Fitting a nanobody to the regulator BolA

How can a binder grip a surface where small nonpolar patches lie among charged side chains? That is the problem at this site on BolA, a DNA-binding transcriptional regulator from Acetobacteraceae. The site offers strand backbone for hydrogen bonding, but acidic and basic groups crowd around it, so a charge that suits one neighbor may repel the next. Every structure and outcome here comes from computer prediction, so the effects on binding are plausible guesses and none is a measurement.

Target sequence: MGKSQMRLNRMKKIVETALAPQEMAIEDESHRHAHHSAVKHAEIGGGETHYRMVIVSQKFMGMNRVQRSRLVHELLREEFTTGLHALALTLKTPEEYESLPKIRP

Starting nanobody: QVQLAESGGGLVQPGGSLRLSCSASGGTSGINIMGWYRQAPGKQRELVASISGLEDGYTNYADSVKGRFTISRDNVEKRVYLEMNNLKPEDTAVYYCNARDDDYQYWGQGTQVTVSS

Residues are numbered sequentially along each chain, without an antibody numbering scheme. At the start, the binder's CDR2 loop lies along the target strand from Gln22 to Glu27, while CDR3 meets the target's C-terminal stretch. Each trial makes replacements in the template, the best binder so far, and is compared with it.

1. What happens with tyrosine in place of Ser50, arginine in place of Glu55 and valine in place of Asp56, all in CDR2? Result: Predicted affinity decreases sharply, and the template stays. Ser50 and Asp56 originally hydrogen-bond to the backbone of target Gln22 and Ile26, respectively, while Glu55 touches target Leu8 and Glu27. The variant cannot be placed reliably on the target. Added bulk or lost hydrogen bonds could be responsible, but no single replacement can be blamed.

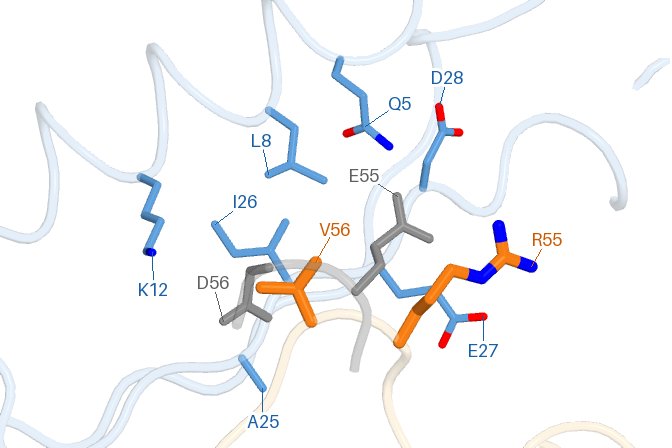
Valine in place of Asp56 and arginine in place of Glu55 near target Leu8, Lys12, Ile26 and Glu27, with old side chains gray, new ones orange and target residues blue. Only one of the repeated predictions is pictured each time, with dashes for its possible hydrogen bonds; the discussion ignores those that don't recur across predictions.

2. How does the binder fare with glutamine in place of Ile33, isoleucine in place of Arg100 and methionine in place of Tyr106? Result: It scores far below the template, which is kept. In the template, CDR1's Ile33 rests against target Glu23, Met24, Ala25 and Tyr97. In CDR3, Arg100 forms a salt bridge with target Glu23, and Tyr106 touches target Ile103. No dependable binding arrangement emerges for the variant, perhaps because a nonpolar contact and a charge pair are disturbed together.

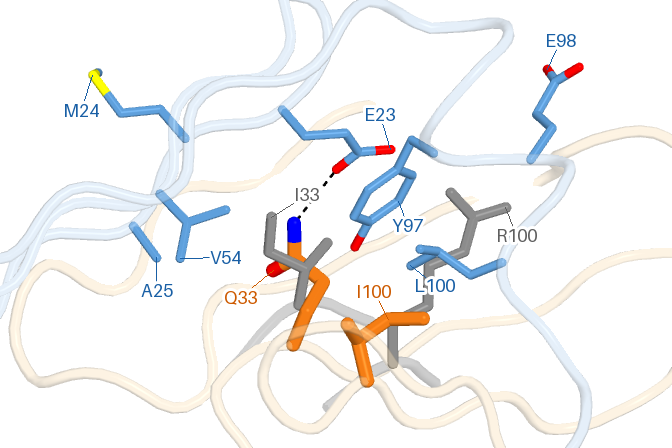
Glutamine in place of Ile33 and isoleucine in place of Arg100 near target Glu23, Ala25 and Tyr97.

3. What does phenylalanine in place of Asp56 do in CDR2? Result: Predicted affinity increases, and this variant becomes the template. Aspartate contacts target Ala25 and Ile26. Phenylalanine reaches target Leu8, Lys12, Met24 and Ile26, and its backbone hydrogen-bonds with that of Ile26. The ring probably benefits from covering these nonpolar side chains and the hydrocarbon stem of the lysine. Nearby, the binder's Glu55 gains hydrogen bonds to target Glu27 and Asp28.

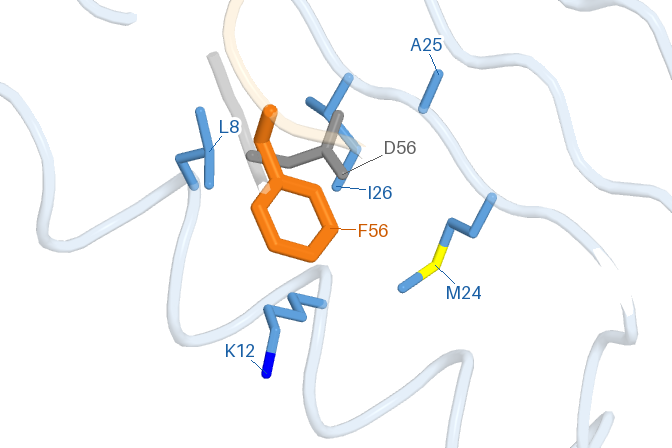
Phenylalanine in place of Asp56 beside target Leu8, Lys12, Met24 and Ile26.

4. Does serine in place of Glu55, also in CDR2, make a difference? Result: Predicted affinity is essentially unchanged, and the template keeps glutamate. The links to target Glu27 and Asp28 give way to a hydrogen bond with the backbone of target Ile26. This looks like an even trade, suggesting that the position needs neither length nor charge.

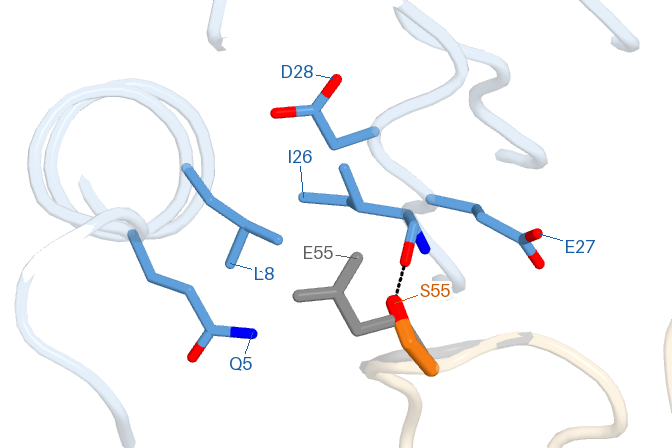
Serine in place of Glu55 near target Ile26, Glu27 and Asp28.

5. What follows from alanine in place of Gly57 in CDR2? Result: The variant scores below the template and is set aside. Glycine only grazes target Met24 and Ala25, and alanine makes no lasting contact. The binder's Ser50 and Ser52 gain hydrogen bonds, but its Leu54 leaves target Ala25 and Ile26, and its Asn32 loses a hydrogen bond to target Tyr97. Glycine may permit a loop shape that even a methyl group disturbs.

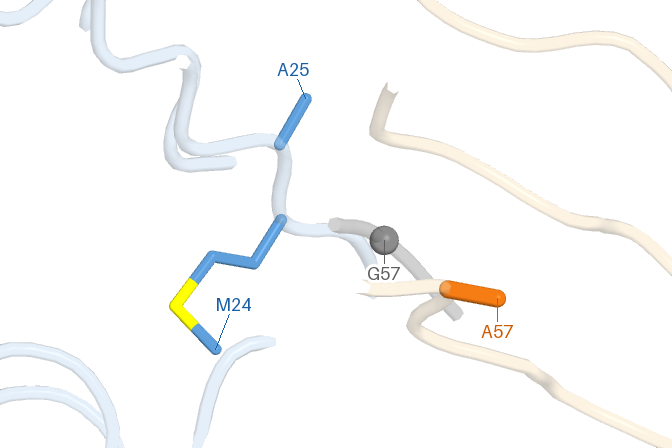
Alanine in place of Gly57 near target Met24 and Ala25.

6. What about serine in place of Gly57? Result: Predicted affinity decreases, so glycine stays. Serine finds no stable partner on the target. The binder's Leu54 loses target Ile26 and Arg52, and its Asn32 again loses the bond to target Tyr97. Similar outcomes for a polar and a nonpolar side chain point to loop geometry as the likely constraint.

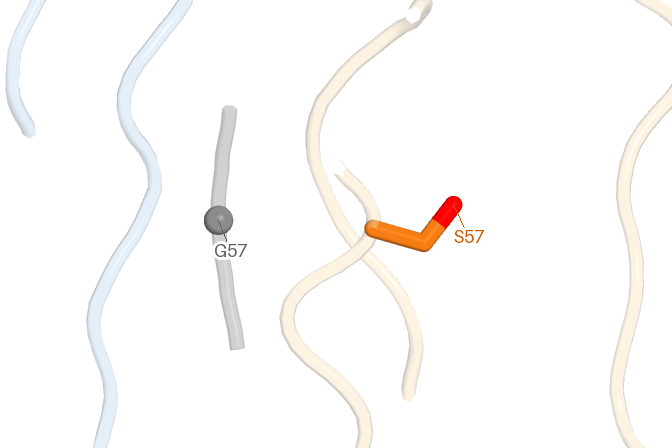
Serine in place of Gly57, with the old binder laid onto the new pose and no target residue close enough to draw.

7. What is the effect of tyrosine in place of Asn32 in CDR1, with tryptophan in place of Leu54 and aspartate in place of Phe56 in CDR2? Result: The combination scores above the template and takes over that role. Tryptophan keeps leucine's contacts with target Ala25, Ile26, Glu27 and Arg52 and extends to target Val54. Tyr32 touches that valine too, as asparagine does, but lacks the hydrogen bond to target Tyr97. Asp56 gives up target Met24 while hydrogen-bonding with target Lys12 and Ile26. Since phenylalanine beats aspartate in trial 3, the gain plausibly comes from the new rings covering the strand surface, though neither is tested alone.

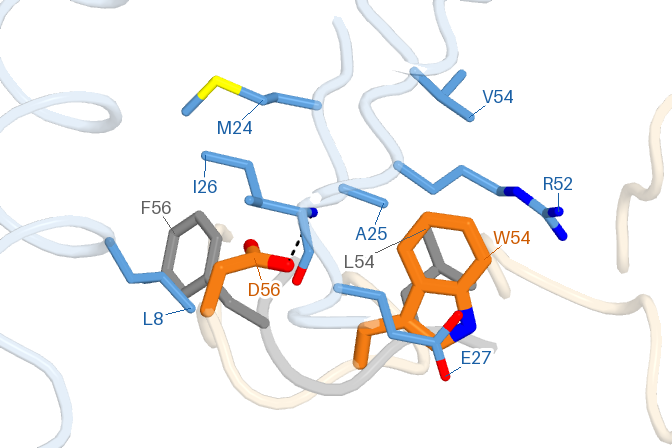
Aspartate in place of Phe56 and tryptophan in place of Leu54 near target Ala25, Ile26, Arg52 and Val54.

8. What comes of arginine in place of Tyr32, asparagine in place of Asp56 and glycine in place of Tyr106? Result: There is a large decrease in predicted affinity, and the template stands. Arg32 still reaches target Val54 but brings a positive charge near target Arg52. Asn56 loses aspartate's hold on target Leu8, Lys12, Ala25 and Ile26, and Gly106 only brushes target Ile103, where tyrosine makes firm contact. Both repulsion and lost contact may contribute.

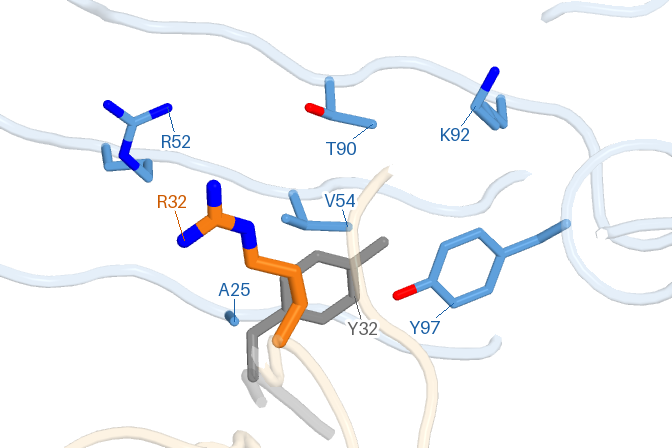
Arginine in place of Tyr32 near target Arg52, Val54 and Lys92.

9. Does isoleucine in place of Thr28 in CDR1 matter? Result: The variant scores about level with the template, and threonine is retained. Neither side chain makes lasting contact with the target, so the extra nonpolar surface presumably has nothing to cover.

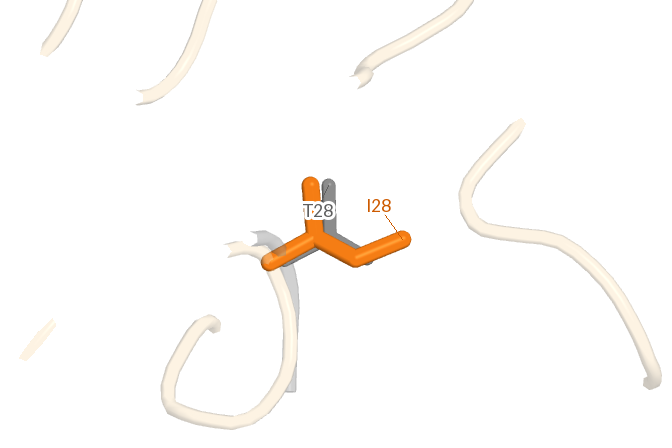
Isoleucine in place of Thr28, with no target residue close enough to draw.

10. How does the design respond to serine in place of Gly30, serine in place of Glu55 and phenylalanine in place of Tyr58? Result: Predicted affinity increases, and all three replacements enter the template. Position 30 in CDR1 stays clear of the target. In CDR2, Ser55 drops glutamate's hydrogen bond to target Asp28 and only skims target Leu8 and Ile26. Phe58 loses tyrosine's hydrogen bond to target Pro21, but keeps contact with target Lys12, Glu16, Pro21, Glu23 and Met24 and adds Gln22. The ring may sit better without its hydroxyl, although the gain cannot be assigned to one replacement.

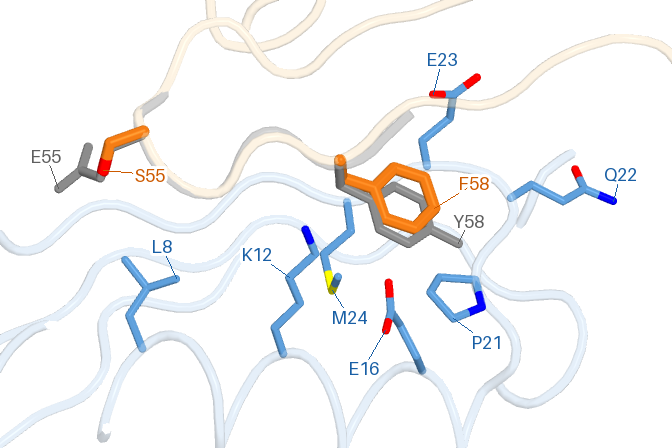
Phenylalanine in place of Tyr58 and serine in place of Glu55 near target Leu8, Lys12, Glu16 and Pro21 through Met24.

11. What does aspartate in place of Phe58 do? Result: It scores below the template, so phenylalanine remains. Aspartate forms a salt bridge with target Lys12, but it also approaches the negative charge of target Glu16 and abandons the target stretch from Pro21 to Met24. The charge pair apparently cannot repay that repulsion and the loss of a broad ring contact.

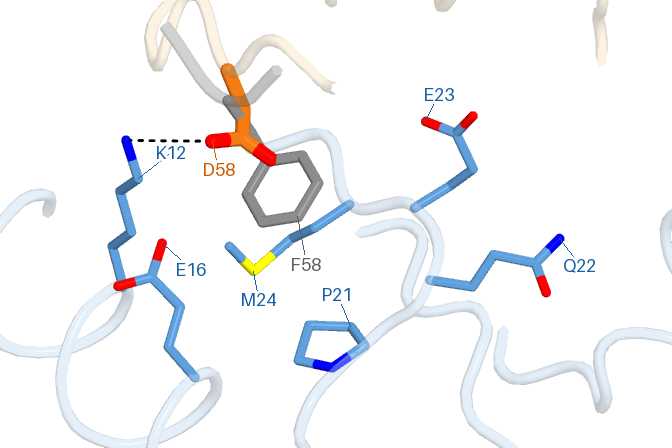
Aspartate in place of Phe58 near target Lys12, Glu16 and Pro21 through Met24.

12. What happens with leucine in place of Trp54, tyrosine in place of Ser55 and arginine in place of Tyr106? Result: Predicted affinity decreases steeply, and none is adopted. The changes remove the large ring lying across target Ala25 to Glu27, Arg52 and Val54, add bulk near target Leu8, and put a charge beside target Ile103. The variant has no trustworthy modelled placement. Leucine occupies position 54 in earlier templates, so it is unlikely to be the whole explanation.

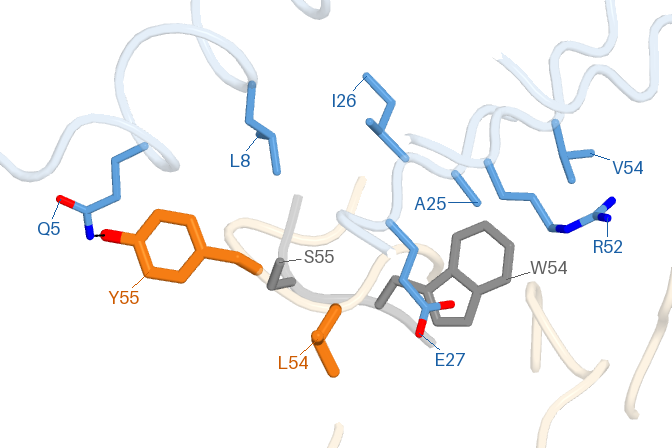
Leucine in place of Trp54 and tyrosine in place of Ser55 near target Leu8, Ile26, Arg52 and Val54.

13. What is the outcome of isoleucine in place of Ser52 in CDR2? Result: The variant scores far below the template, which keeps serine. That small side chain sits against target Ala25, and with isoleucine the binder no longer settles into a credible position. A branched side chain probably does not fit so close to the strand.

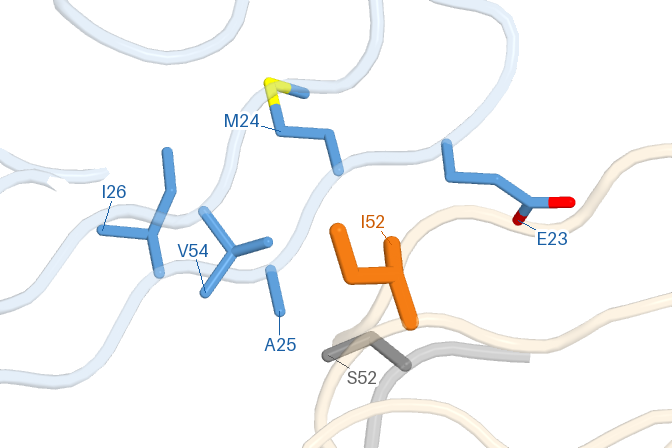
Isoleucine in place of Ser52, with the variant laid onto the earlier design's pose near target Met24, Ala25 and Ile26.

14. What follows from valine in place of Tyr32, tryptophan in place of Phe58 and glycine in place of Tyr106? Result: Predicted affinity decreases greatly, leaving the template as it is. Val32 still touches target Val54, and Trp58 keeps most of phenylalanine's contacts while hydrogen-bonding to target Glu16. Gly106, however, loses target Ile103, and the neighboring Gln105 and Trp107 lose their backbone hydrogen bonds to it. Loosened strand pairing is a plausible cause, but the other replacements may share the cost.

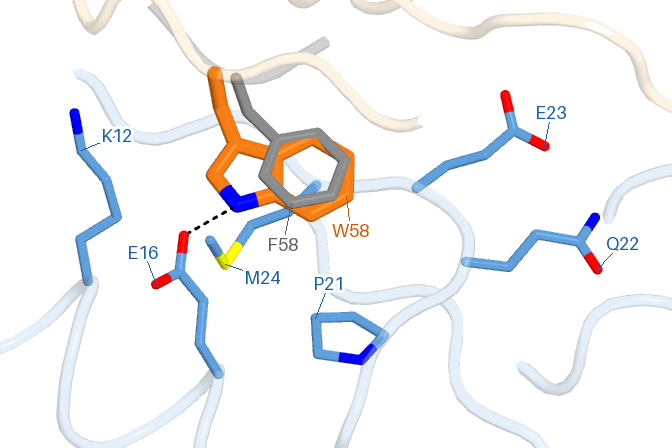
Tryptophan in place of Phe58 near target Lys12, Glu16 and Pro21 through Met24.

15. How does leucine in place of Tyr32 fare alone? Result: It scores far below the template, and tyrosine stays. Tyrosine rests on target Val54, whereas leucine makes only glancing contact with target Ala25, Arg52 and Val54. The binder also loses hydrogen bonds from Ser50 to target Glu23 and from Asp102 to target Thr90. Nonpolar character alone seems insufficient here.

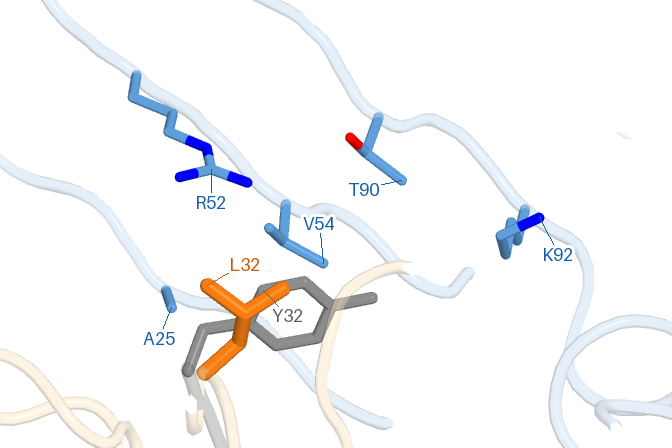
Leucine in place of Tyr32 near target Ala25, Arg52 and Val54.

16. What does tyrosine in place of Gln105 do in CDR3? Result: A large decrease in predicted affinity keeps glutamine in the template. Glutamine hydrogen-bonds to the backbone of target Glu98 and Leu100. Tyrosine touches more of the target and preserves backbone pairing with target Pro101 and Ile103, but loses the Leu100 bond. The binder's Ile33 also leaves target Tyr97, and its Ser50 loses the bond to target Glu23. The slender amide probably fits a polar niche that the ring cannot fill without shifting the binder.

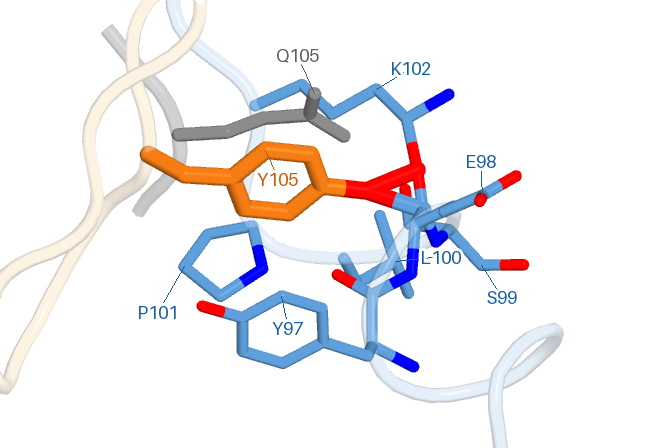
Tyrosine in place of Gln105 beside target Tyr97 through Lys102.

17. What about histidine in place of Tyr32? Result: This variant scores far below the template and is not carried forward. Histidine keeps the contact with target Val54 and adds a hydrogen bond to target Tyr97, so the contacts do not explain the drop.

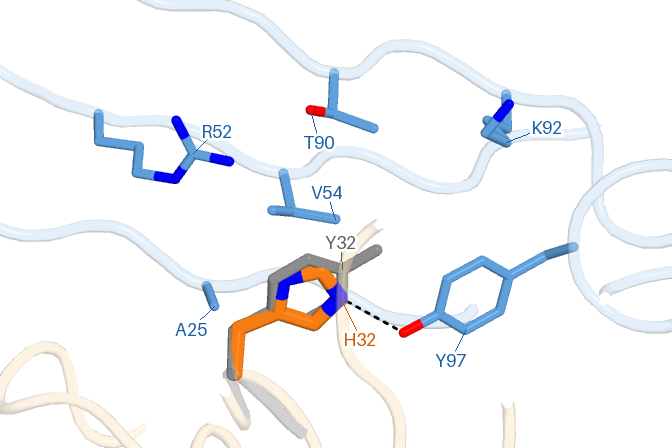
Histidine in place of Tyr32 near target Val54 and Tyr97.

18. What is the effect of lysine in place of Tyr32, isoleucine in place of Ser50 and serine in place of Gly57? Result: Predicted affinity decreases sharply, and the template is unchanged. Lys32 keeps target Val54 but sets its charge beside target Arg52. Ile50 touches target Glu23 without serine's hydrogen bond, and Ser57, like glycine, only grazes target Lys12. The binder's Trp54 loses target Ala25, Ile26 and Arg52, recalling the slippage at position 54 in trials 5 and 6. All three replacements may contribute.

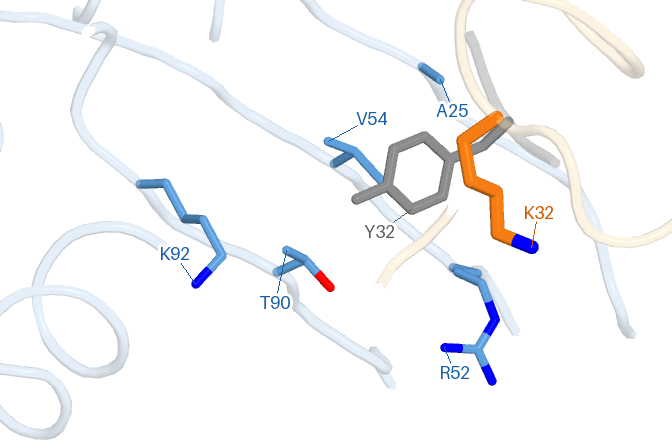
Lysine in place of Tyr32 near target Arg52, Val54 and Lys92.

The best design overall is the template from trial 10. It scores far above the starting nanobody, and its interface is predicted with confidence. It differs from the start by Ser30, Tyr32, Trp54, Ser55 and Phe58.

Final nanobody: QVQLAESGGGLVQPGGSLRLSCSASGGTSSIYIMGWYRQAPGKQRELVASISGWSDGFTNYADSVKGRFTISRDNVEKRVYLEMNNLKPEDTAVYYCNARDDDYQYWGQGTQVTVSS

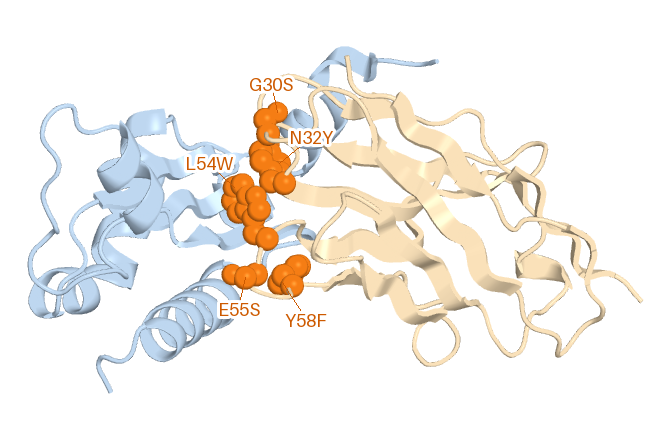
The whole final complex, with the target pale blue, the binder pale orange and side chains that differ from the start as orange spheres.

What does this target want from a binder? The predictions favor aromatic side chains around its strand surface: Tyr32 against target Val54, Trp54 across target Ala25 to Glu27 and Arg52, and Phe58 between target Lys12 and Met24. The evidence for tryptophan comes only from combined replacements. Between these rings they favor a small Ser52 and a flexible Gly57, with Ser50 available to hydrogen-bond to target Glu23. Position 56 bonds to the backbone of target Ile26 as either aspartate or phenylalanine; phenylalanine scores higher in the direct comparison but is untested in the final design. Position 55 accepts serine or glutamate, and position 28 appears to matter little.

In CDR3, the predictions favor Gln105 for its hydrogen bonds to the target backbone, with pairing to target Ile103 preserved through Trp107. Tyr106, Arg100 and CDR1's Ile33 look worth keeping, though none is replaced alone. The predictions argue against bulk at binder positions 52 and 105, alanine or serine at 57, an acid at 58, and leucine or histidine for Tyr32. More tentatively, they disfavor positive charge at position 32, next to target Arg52.